# Building a minibinder around a tryptophan

A tryptophan sits on a helix of our target, a tetratricopeptide repeat-containing protein from Eubacteriales, with other aromatic side chains and several acidic ones nearby. Facing it is an 82-residue minibinder.

Target sequence: MSEETKALAAKLFNDVWALMDKEGRSEEENYLMVHMVHASLYHWIQVGTPHNIYVGEWQVSRVYALLGNFDSCLYHGKRALHLCEVNGFGGFDLAYAYEALARAYLVKGNKSECTKYLELALREAEKVENKEDKEILTKDLDELQNKIMIQFMN

Starting binder: MRSPLLERLAEKELLDEAEQEEFIRELRRLMNEYPDGPHAMVYGREVRRVERAESAEEFNRLAKAVYRRLGRDIDEEERRRR

Structure prediction before any mutation:
Amino acid sequence: MSEETKALAAKLFNDVWALMDKEGRSEEENYLMVHMVHASLYHWIQVGTPHNIYVGEWQVSRVYALLGNFDSCLYHGKRALHLCEVNGFGGFDLAYAYEALARAYLVKGNKSECTKYLELALREAEKVENKEDKEILTKDLDELQNKIMIQFMN
Amino acid sequence: MRSPLLERLAEKELLDEAEQEEFIRELRRLMNEYPDGPHAMVYGREVRRVERAESAEEFNRLAKAVYRRLGRDIDEEERRRR
């Protein structure tokens, strides 16, 4: 039962990337994406580890960033950050929590908060010792930095 | 447990279409079975990049990279279970 529920949470989490990564999602696909990511997180809450729940909160935040919903993006990003703080997740994980908050403020159009959280994410990225992990993280942060530059140009 | 299929396929320089499909299917099975590692956050994205590879050489490079990271997470989880 709980092993099956955990596998379902993982499958939903992994499968929703197809929708997150898709160019030109339809309204029906946006609807499905929201349901999938919330179902995944709900199952993590039921049977997952604190780290599973953190990852789920991060993904929900990212989905709402893609949809332009600041309030939900921020809410779930803050939950991801909180889980890092109370569980001692640092480096790679904490950087992605800060990345989620930076994306929320990018959606809002708040340059000051956006750049603050990007800088915090970059600081945590420096702590990552594994070369491949650091490369994954810094590529994502570089992409976010470019989006920030474009949005706040002029 | 690491996958004997993926260990064998990862040793080849190039994979044909059937082997590529087997590789993807097995990667998806493993990442769903082992969701506790630090890279679980990005596996779904990375596997999609593998699926969208434009050549057998690109497929092999991307697929092996994903499996290397996933294998590390599997090994770590197996150590925790002991």

All structures and verdicts here come from predictions and their interface scores, not from measured binding. Each round makes swaps in the binder and compares the result with the best design so far.

## Round 1: Asn32Asp/Gly37Asp

Binder Asn32 rests against target Lys11 and hydrogen-bonds to Asn14, while Gly37 grazes target His51. The variant is far inferior by the score, with no reliable pose. Extra negative charge may suit this largely acidic site poorly.

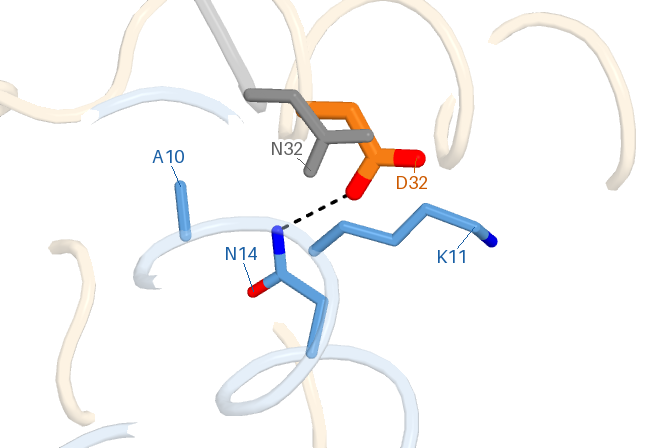
Asn32Asp near target Ala10, Lys11 and Asn14, with the old side chain gray, the new one orange and target residues blue. These views use one predicted model apiece and draw its polar contacts as dashes; the discussion ignores those that don't recur across predictions.

## Round 2: Pro35Lys/Met41Leu

Pro35 lies against target Lys6, Ala10 and Trp44; Met41 nestles among target Tyr54, Val55, Trp58 and Tyr96. By the model, binding becomes much less likely. No dependable pose emerges. Branched leucine may fit the aromatic pocket poorly, or lysine may repel target Lys6.

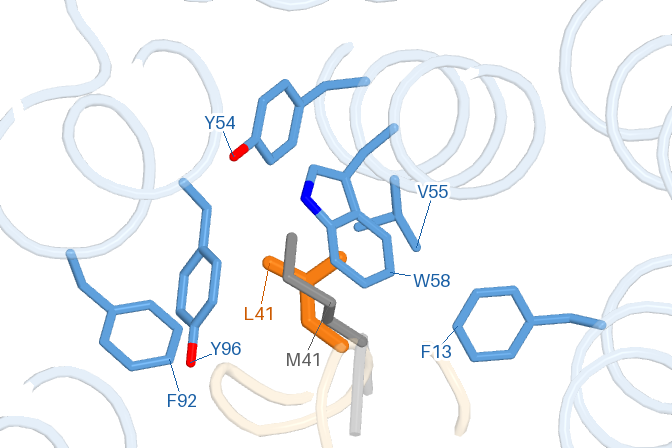
Met41Leu among target Phe13, Tyr54, Val55, Trp58, Phe92 and Tyr96.

## Round 3: Ala40Ser/Arg72Ile

Ala40 brushes target Phe13 and Asn14, and Arg72 forms a salt bridge with target Glu132. The score rates this pair far inferior. Ser40 only skims target Phe13 and Val55, and Ile72 finds no steady partner. The lost bridge could be responsible, as could a hydroxyl in greasy surroundings.

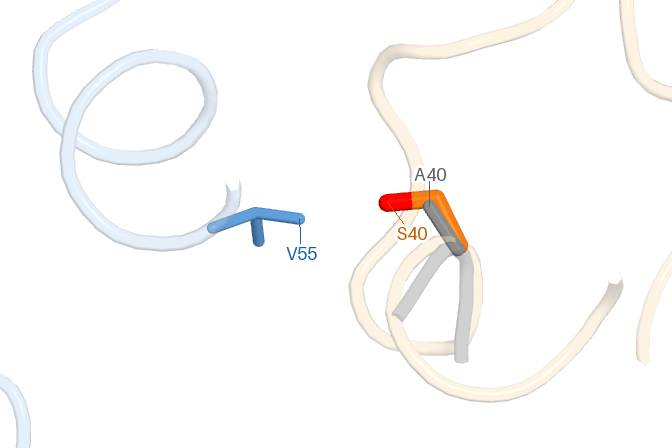
Ala40Ser beside target Val55.

## Round 4: Pro35Asn/Arg45Phe

Pro35 sits on target Trp44, its backbone hydrogen-bonded to Asn52. Arg45 lies on target Trp17 and pairs with Asp140, despite the like-charged Arg62 nearby. This design is much less likely to bind, by the model, which cannot place it confidently. Phenylalanine cannot form the salt bridge, and asparagine probably loosens the loop.

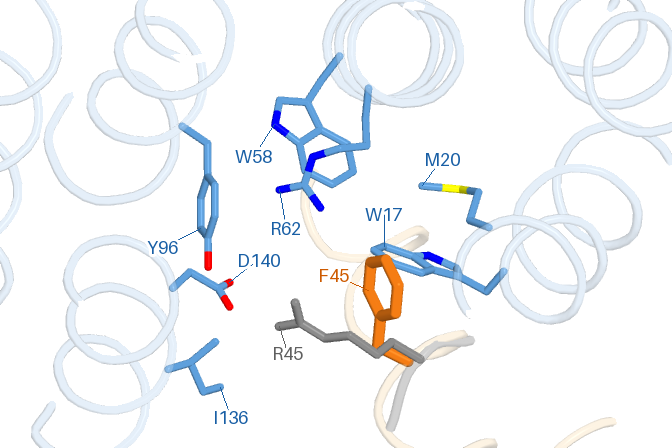
Arg45Phe, overlaid on the earlier pose, near target Trp17, Arg62 and Asp140.

## Round 5: His39Asn/Arg48Val

His39 touches and hydrogen-bonds to target Asp133. Arg48 covers target Trp17 and Ala18 and bridges to Asp21. The result is superior by the score and becomes the best design so far.

Asn39 keeps the hydrogen bond and Val48 keeps the packing, though the bridge goes and Pro35 loses its contacts with target Lys6 and Asn52. A compact nonpolar group may be enough beside the tryptophan, but the contacts do not explain the gain.

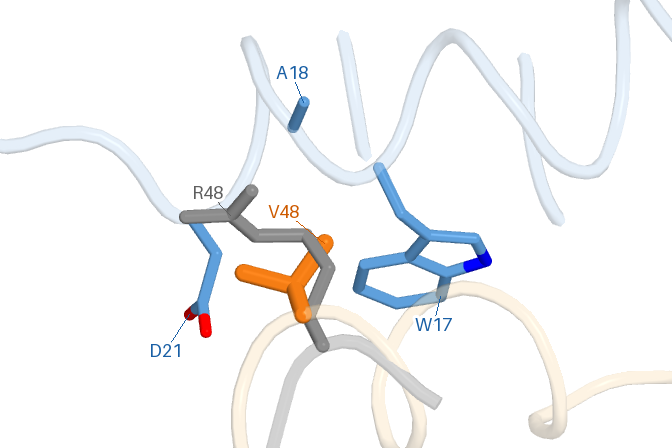
Arg48Val beside target Trp17, Ala18 and Asp21.

## Round 6: Asn32Arg/Asp36Ile

Asn32 hydrogen-bonds to target Asn14, while Asp36 pairs with target Lys6 and hydrogen-bonds to Asn52. Predicted binding becomes far less likely, and the pose is uncertain. Isoleucine can make neither of aspartate's polar links, and arginine may be unwelcome beside target Lys11.

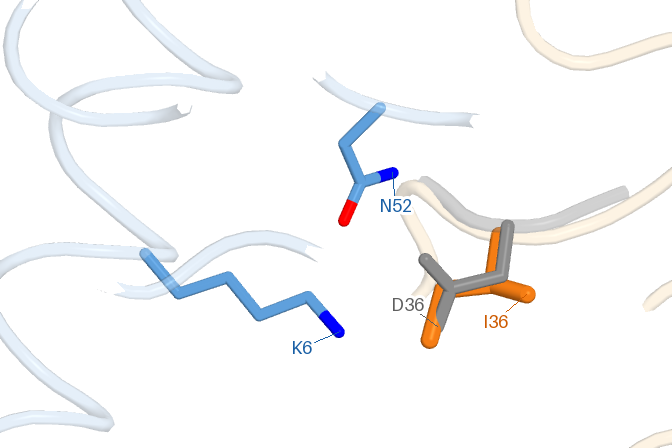
Asp36Ile, overlaid on the earlier pose, near target Lys6 and Asn52.

## Round 7: Val47Ala/Val66Ala

Neither valine, on the binder's third and fourth helices, has a steady target contact. By the model, the variant is more likely to bind, so both swaps carry forward.

The alanines make no steady contact either. Elsewhere, Pro35 regains its bond to target Asn52, Gly44's backbone bonds to target Asn14, and Arg52 bonds to the backbone of target Ala18. Smaller side chains may let the helices settle differently.

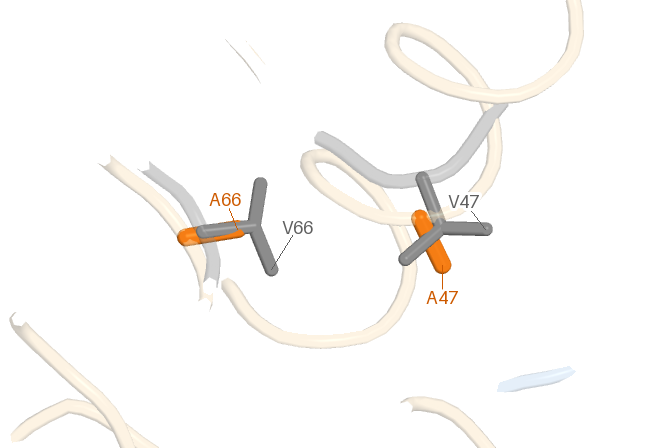
Val47Ala and Val66Ala, with no target residue close enough to draw.

## Round 8: Val42Leu/Arg69Val

Both old residues lean on target Ile136. The score is essentially unchanged, and the swaps are not kept. Leu42 reaches target Trp17 and Tyr96, while Val69 only grazes target Glu132 and Ile136, and Arg49 loses a bridge to target Asp21. Gains and losses may cancel.

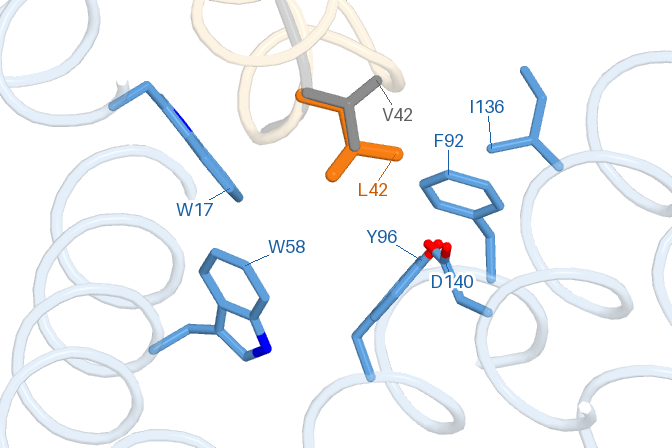
Val42Leu near target Trp17, Tyr96 and Ile136.

## Round 9: Pro38Ile/Gly44Ile

Pro38 lightly touches target His51 and Phe92, and Gly44's backbone bonds to target Asn14. The pair proves far inferior by the score, with no trustworthy pose. Where the backbone comes this close, there is probably no room for isoleucine, though losing the loop proline could also matter.

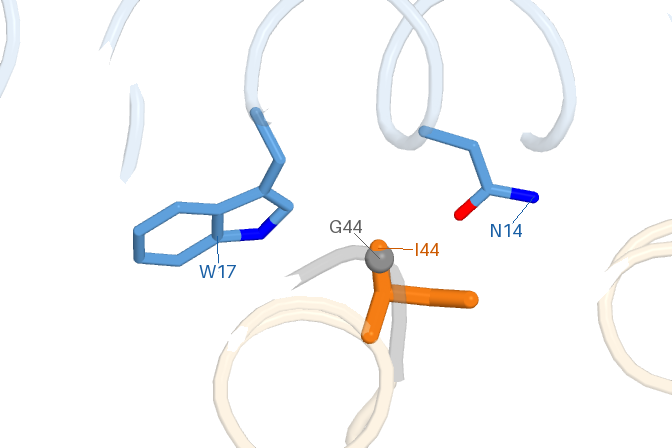
Gly44Ile beside target Asn14 and Trp17.

## Round 10: Arg49Tyr/Arg72Tyr

Arg49 bridges to target Asp21. Arg72 now pairs with target Glu132 and Asp133 and hydrogen-bonds to Asn130. The model finds binding much less likely and settles on no clear pose. Neutral tyrosines presumably cannot replace the charge pairing at either acidic patch.

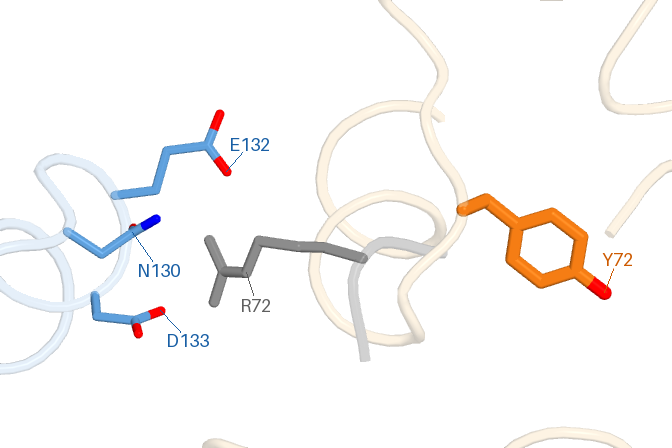
Arg72Tyr, overlaid on the earlier pose, near target Asn130, Glu132 and Asp133.

## Round 11: Glu46Phe/Arg72Tyr

Glu46 just reaches target Ile136, and Arg72 holds target Asn130, Glu132 and Asp133. By the score, this variant is far inferior. Phe46 packs against target Ile136, but Arg69 loses that contact, Tyr72 has no steady partner, and Arg49's bridge disappears. Losing Arg72 is the common thread with rounds 3 and 10, suggesting its charge matters.

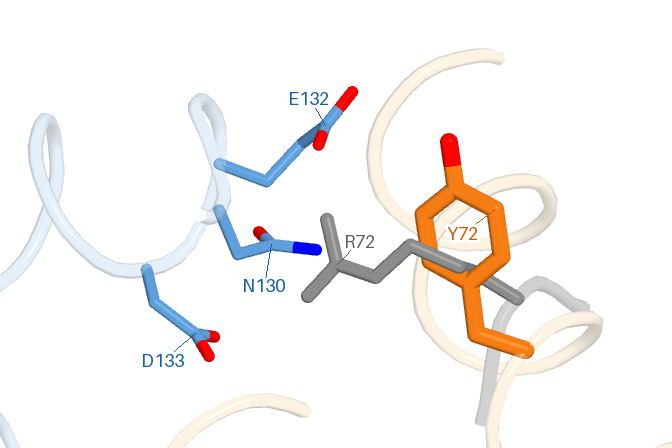
Arg72Tyr near target Asn130, Glu132 and Asp133.

## Round 12: Pro38Val/Met41Asp

Pro38 skims target His51 and Phe92, while Met41 fills the aromatic pocket. The design is far less likely to bind, by the model, and its placement is unreliable. Burying aspartate among aromatic rings, close to target Asp93, is probably costly.

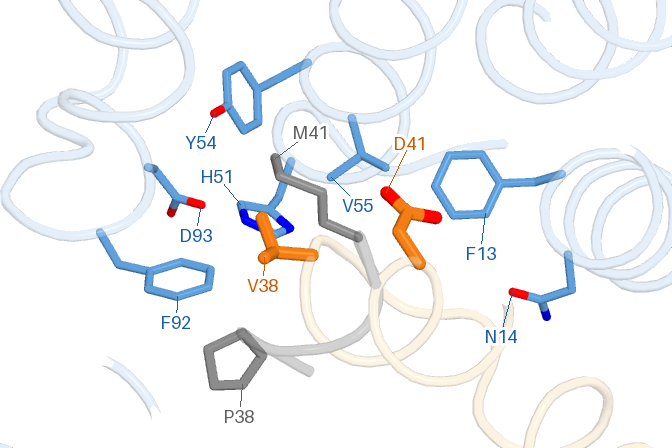
Met41Asp and Pro38Val, overlaid on the earlier pose, near target His51, Tyr54, Val55, Phe92 and Asp93.

## Round 13: Pro35Tyr/Met41Trp

Pro35 rests on target Lys6, Ala10 and Trp44, and Met41 on the pocket's rings and Val55. The outcome is inferior by the score.

Both newcomers keep the packing, with Tyr35 adding a hydrogen bond to target Glu3 and Trp41 reaching target Phe92. However, the backbone bond to target Asn52 goes, as do the bridges from Asp36 and Arg49. The larger rings may nudge the binder out of position.

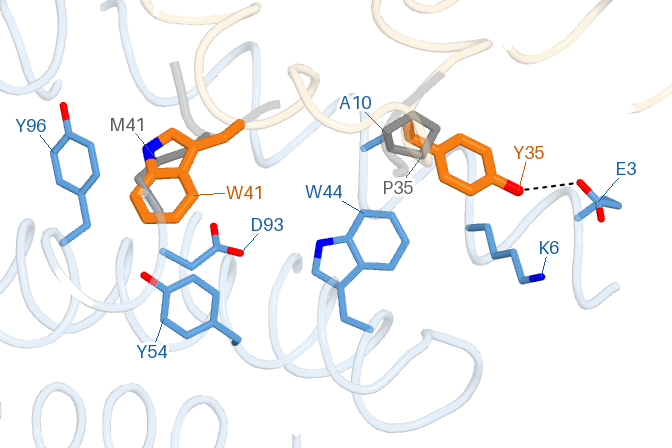
Met41Trp and Pro35Tyr with target Glu3, Lys6, Trp44, Tyr54 and Tyr96.

## Round 14: Ala40Val/Glu78Asp

Ala40 has only slight contact with target Phe13 and Asn14, and Glu78 has no steady partner. The model makes binding more likely, and this becomes the best design so far. Val40 packs against target Val55, and Arg69 gains a bond to the backbone of target Glu132. Since Asp78 stays off the interface, valine filling a nonpolar gap is the likelier cause, though it is not tested alone.

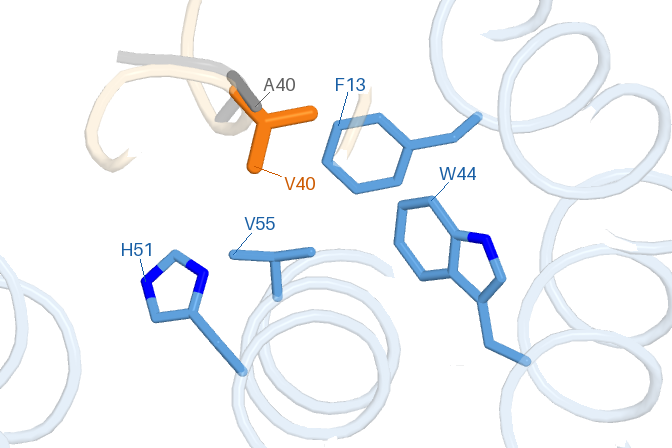
Ala40Val among target Phe13, Trp44, His51 and Val55.

## Round 15: Arg28Glu/Arg49Glu

These arginines bridge to target Asp15 and Asp21, respectively. The score judges the double reversal inferior. Neither glutamate holds a steady contact, and Asp36 loses its bond to target Asn52. Attraction has probably turned into repulsion.

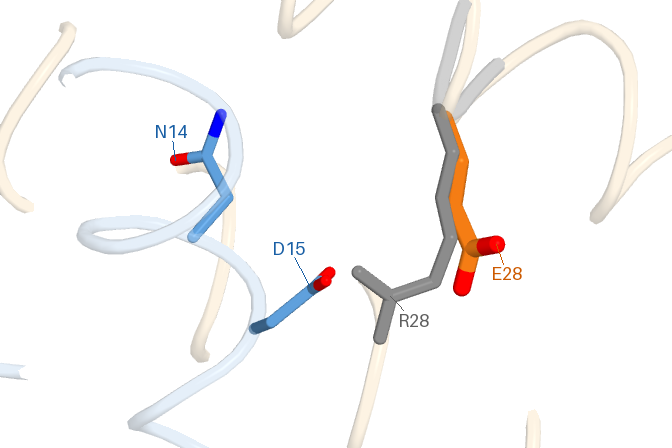
Arg28Glu near target Asn14 and Asp15.

## Round 16: Arg45Glu/Glu46Tyr

Arg45 spans target Trp17 and Asp140, while Glu46 brushes target Ile136. Binding is much less likely, by the model, with no convincing pose. Glutamate might suit target Arg62, but the lost pairing with Asp140 may matter more, and tyrosine's bulk could contribute.

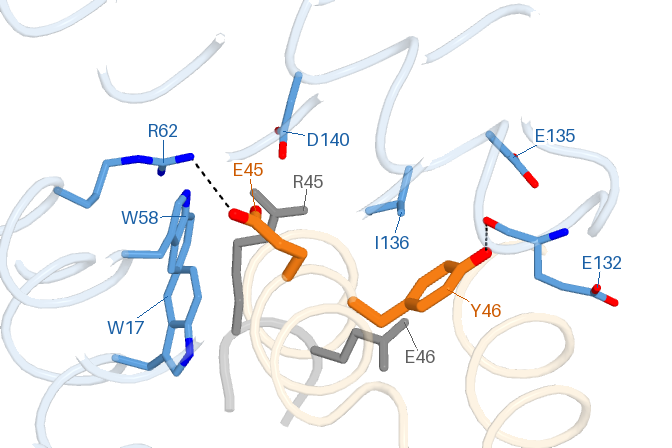
Arg45Glu and Glu46Tyr near target Trp17, Arg62, Ile136 and Asp140.

## Round 17: Arg28His/Met31Leu

Arg28 pairs with target Asp15, and Met31 now only grazes target Asn14. This variant comes out far inferior by the score. His28 and Leu31 merely skim those partners, and Gly44 loses its bond to target Asn14. The missing bridge may contribute, but the contacts do not explain why the drop exceeds that of round 15.

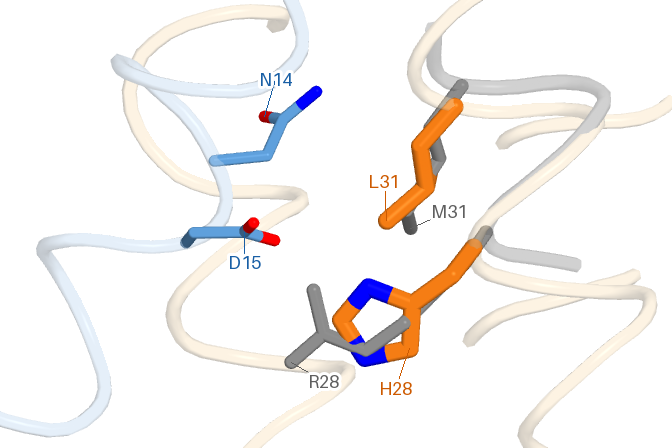
Arg28His and Met31Leu beside target Asn14 and Asp15.

## Round 18: Met31Ala/Val40Ser

Met31 brushes target Asn14, and Val40 sits against target Val55. By the model, the pair is less likely to bind. Ala31 still grazes Asn14, Ser40 makes only glancing contacts, and Arg28's bridge to target Asp15 is lost. As in round 3, serine seems a poor match for this nonpolar spot.

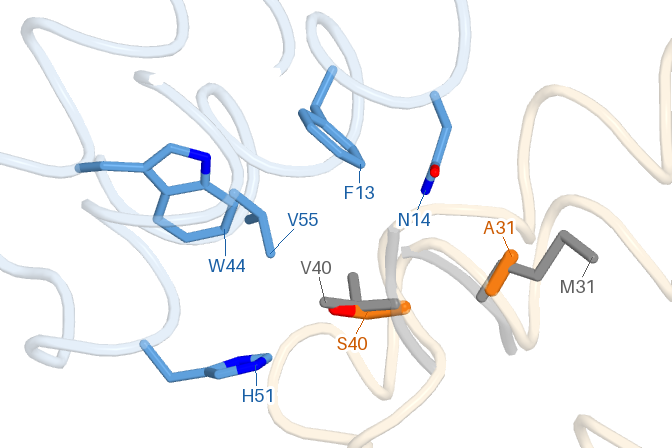
Val40Ser and Met31Ala near target Phe13, Asn14 and Val55.

## Round 19: Arg45Ser/Arg69Ile

Arg45 engages target Trp17 and Asp140. Arg69 touches target Ile136, bridges to Asp133 and bonds to the backbone of Glu132. The design is far inferior by the score. Ser45 and Ile69 still pack against target Trp17 and Ile136, but the polar links vanish, along with those of Gly44 and Arg49. Packing alone appears insufficient here.

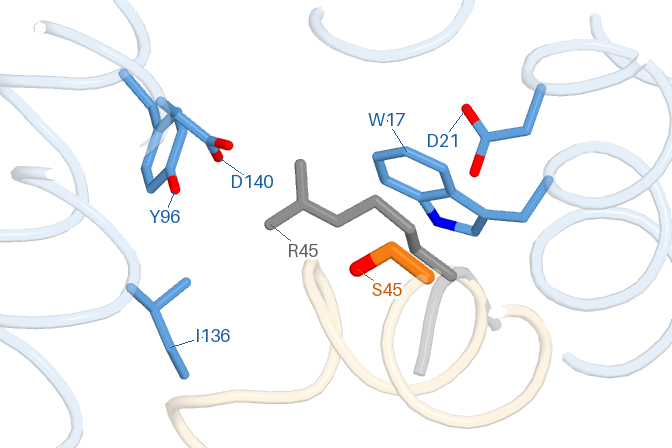
Arg45Ser near target Trp17, Ile136 and Asp140.

## What this target wants

The best design comes from round 14 and carries His39Asn/Ala40Val/Val47Ala/Arg48Val/Val66Ala/Glu78Asp. It is far superior to the start by the score, with a confidently predicted interface.

Final binder: MRSPLLERLAEKELLDEAEQEEFIRELRRLMNEYPDGPNVMVYGREAVRVERAESAEEFNRLAKAAYRRLGRDIDEEDRRRR

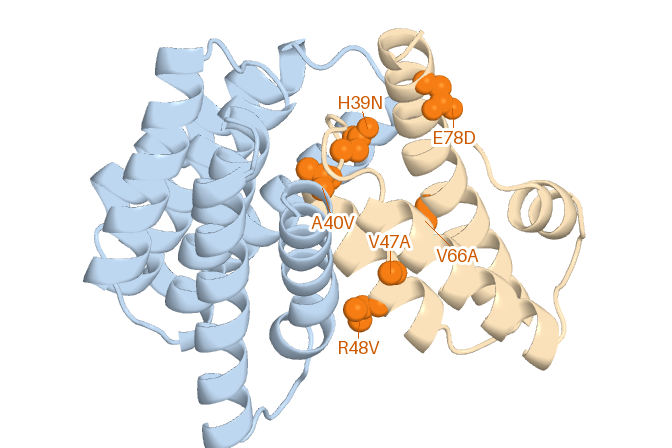
The final complex, with the target pale blue, the binder pale orange and changed side chains as orange spheres.

Because swaps come in pairs, preferences at single positions remain inferences. At the center, the predictions favor fitted nonpolar side chains on the binder: Met41 in the target's aromatic pocket, Val40 against target Val55, and Val48 on target Trp17 and Ala18. Gly44 lets the backbone approach target Asn14, and alanines at 47 and 66 appear to help indirectly.

Around that center, they favor arginines facing the target's acids: Arg28 with Asp15, Arg45 with Asp140, Arg49 with Asp21, and Arg72 with Glu132 or Asp133. Position 69 may be more forgiving. Toward the target's Lys6 and Lys11, they favor keeping the binder's polar Asn32, rigid Pro35 and acidic Asp36.

The changes to avoid, by these predictions, are charge or extra bulk at binder position 41, serine at 40, a large side chain at 44, and neutral or acidic replacements for the arginines at 28, 45, 49 and 72.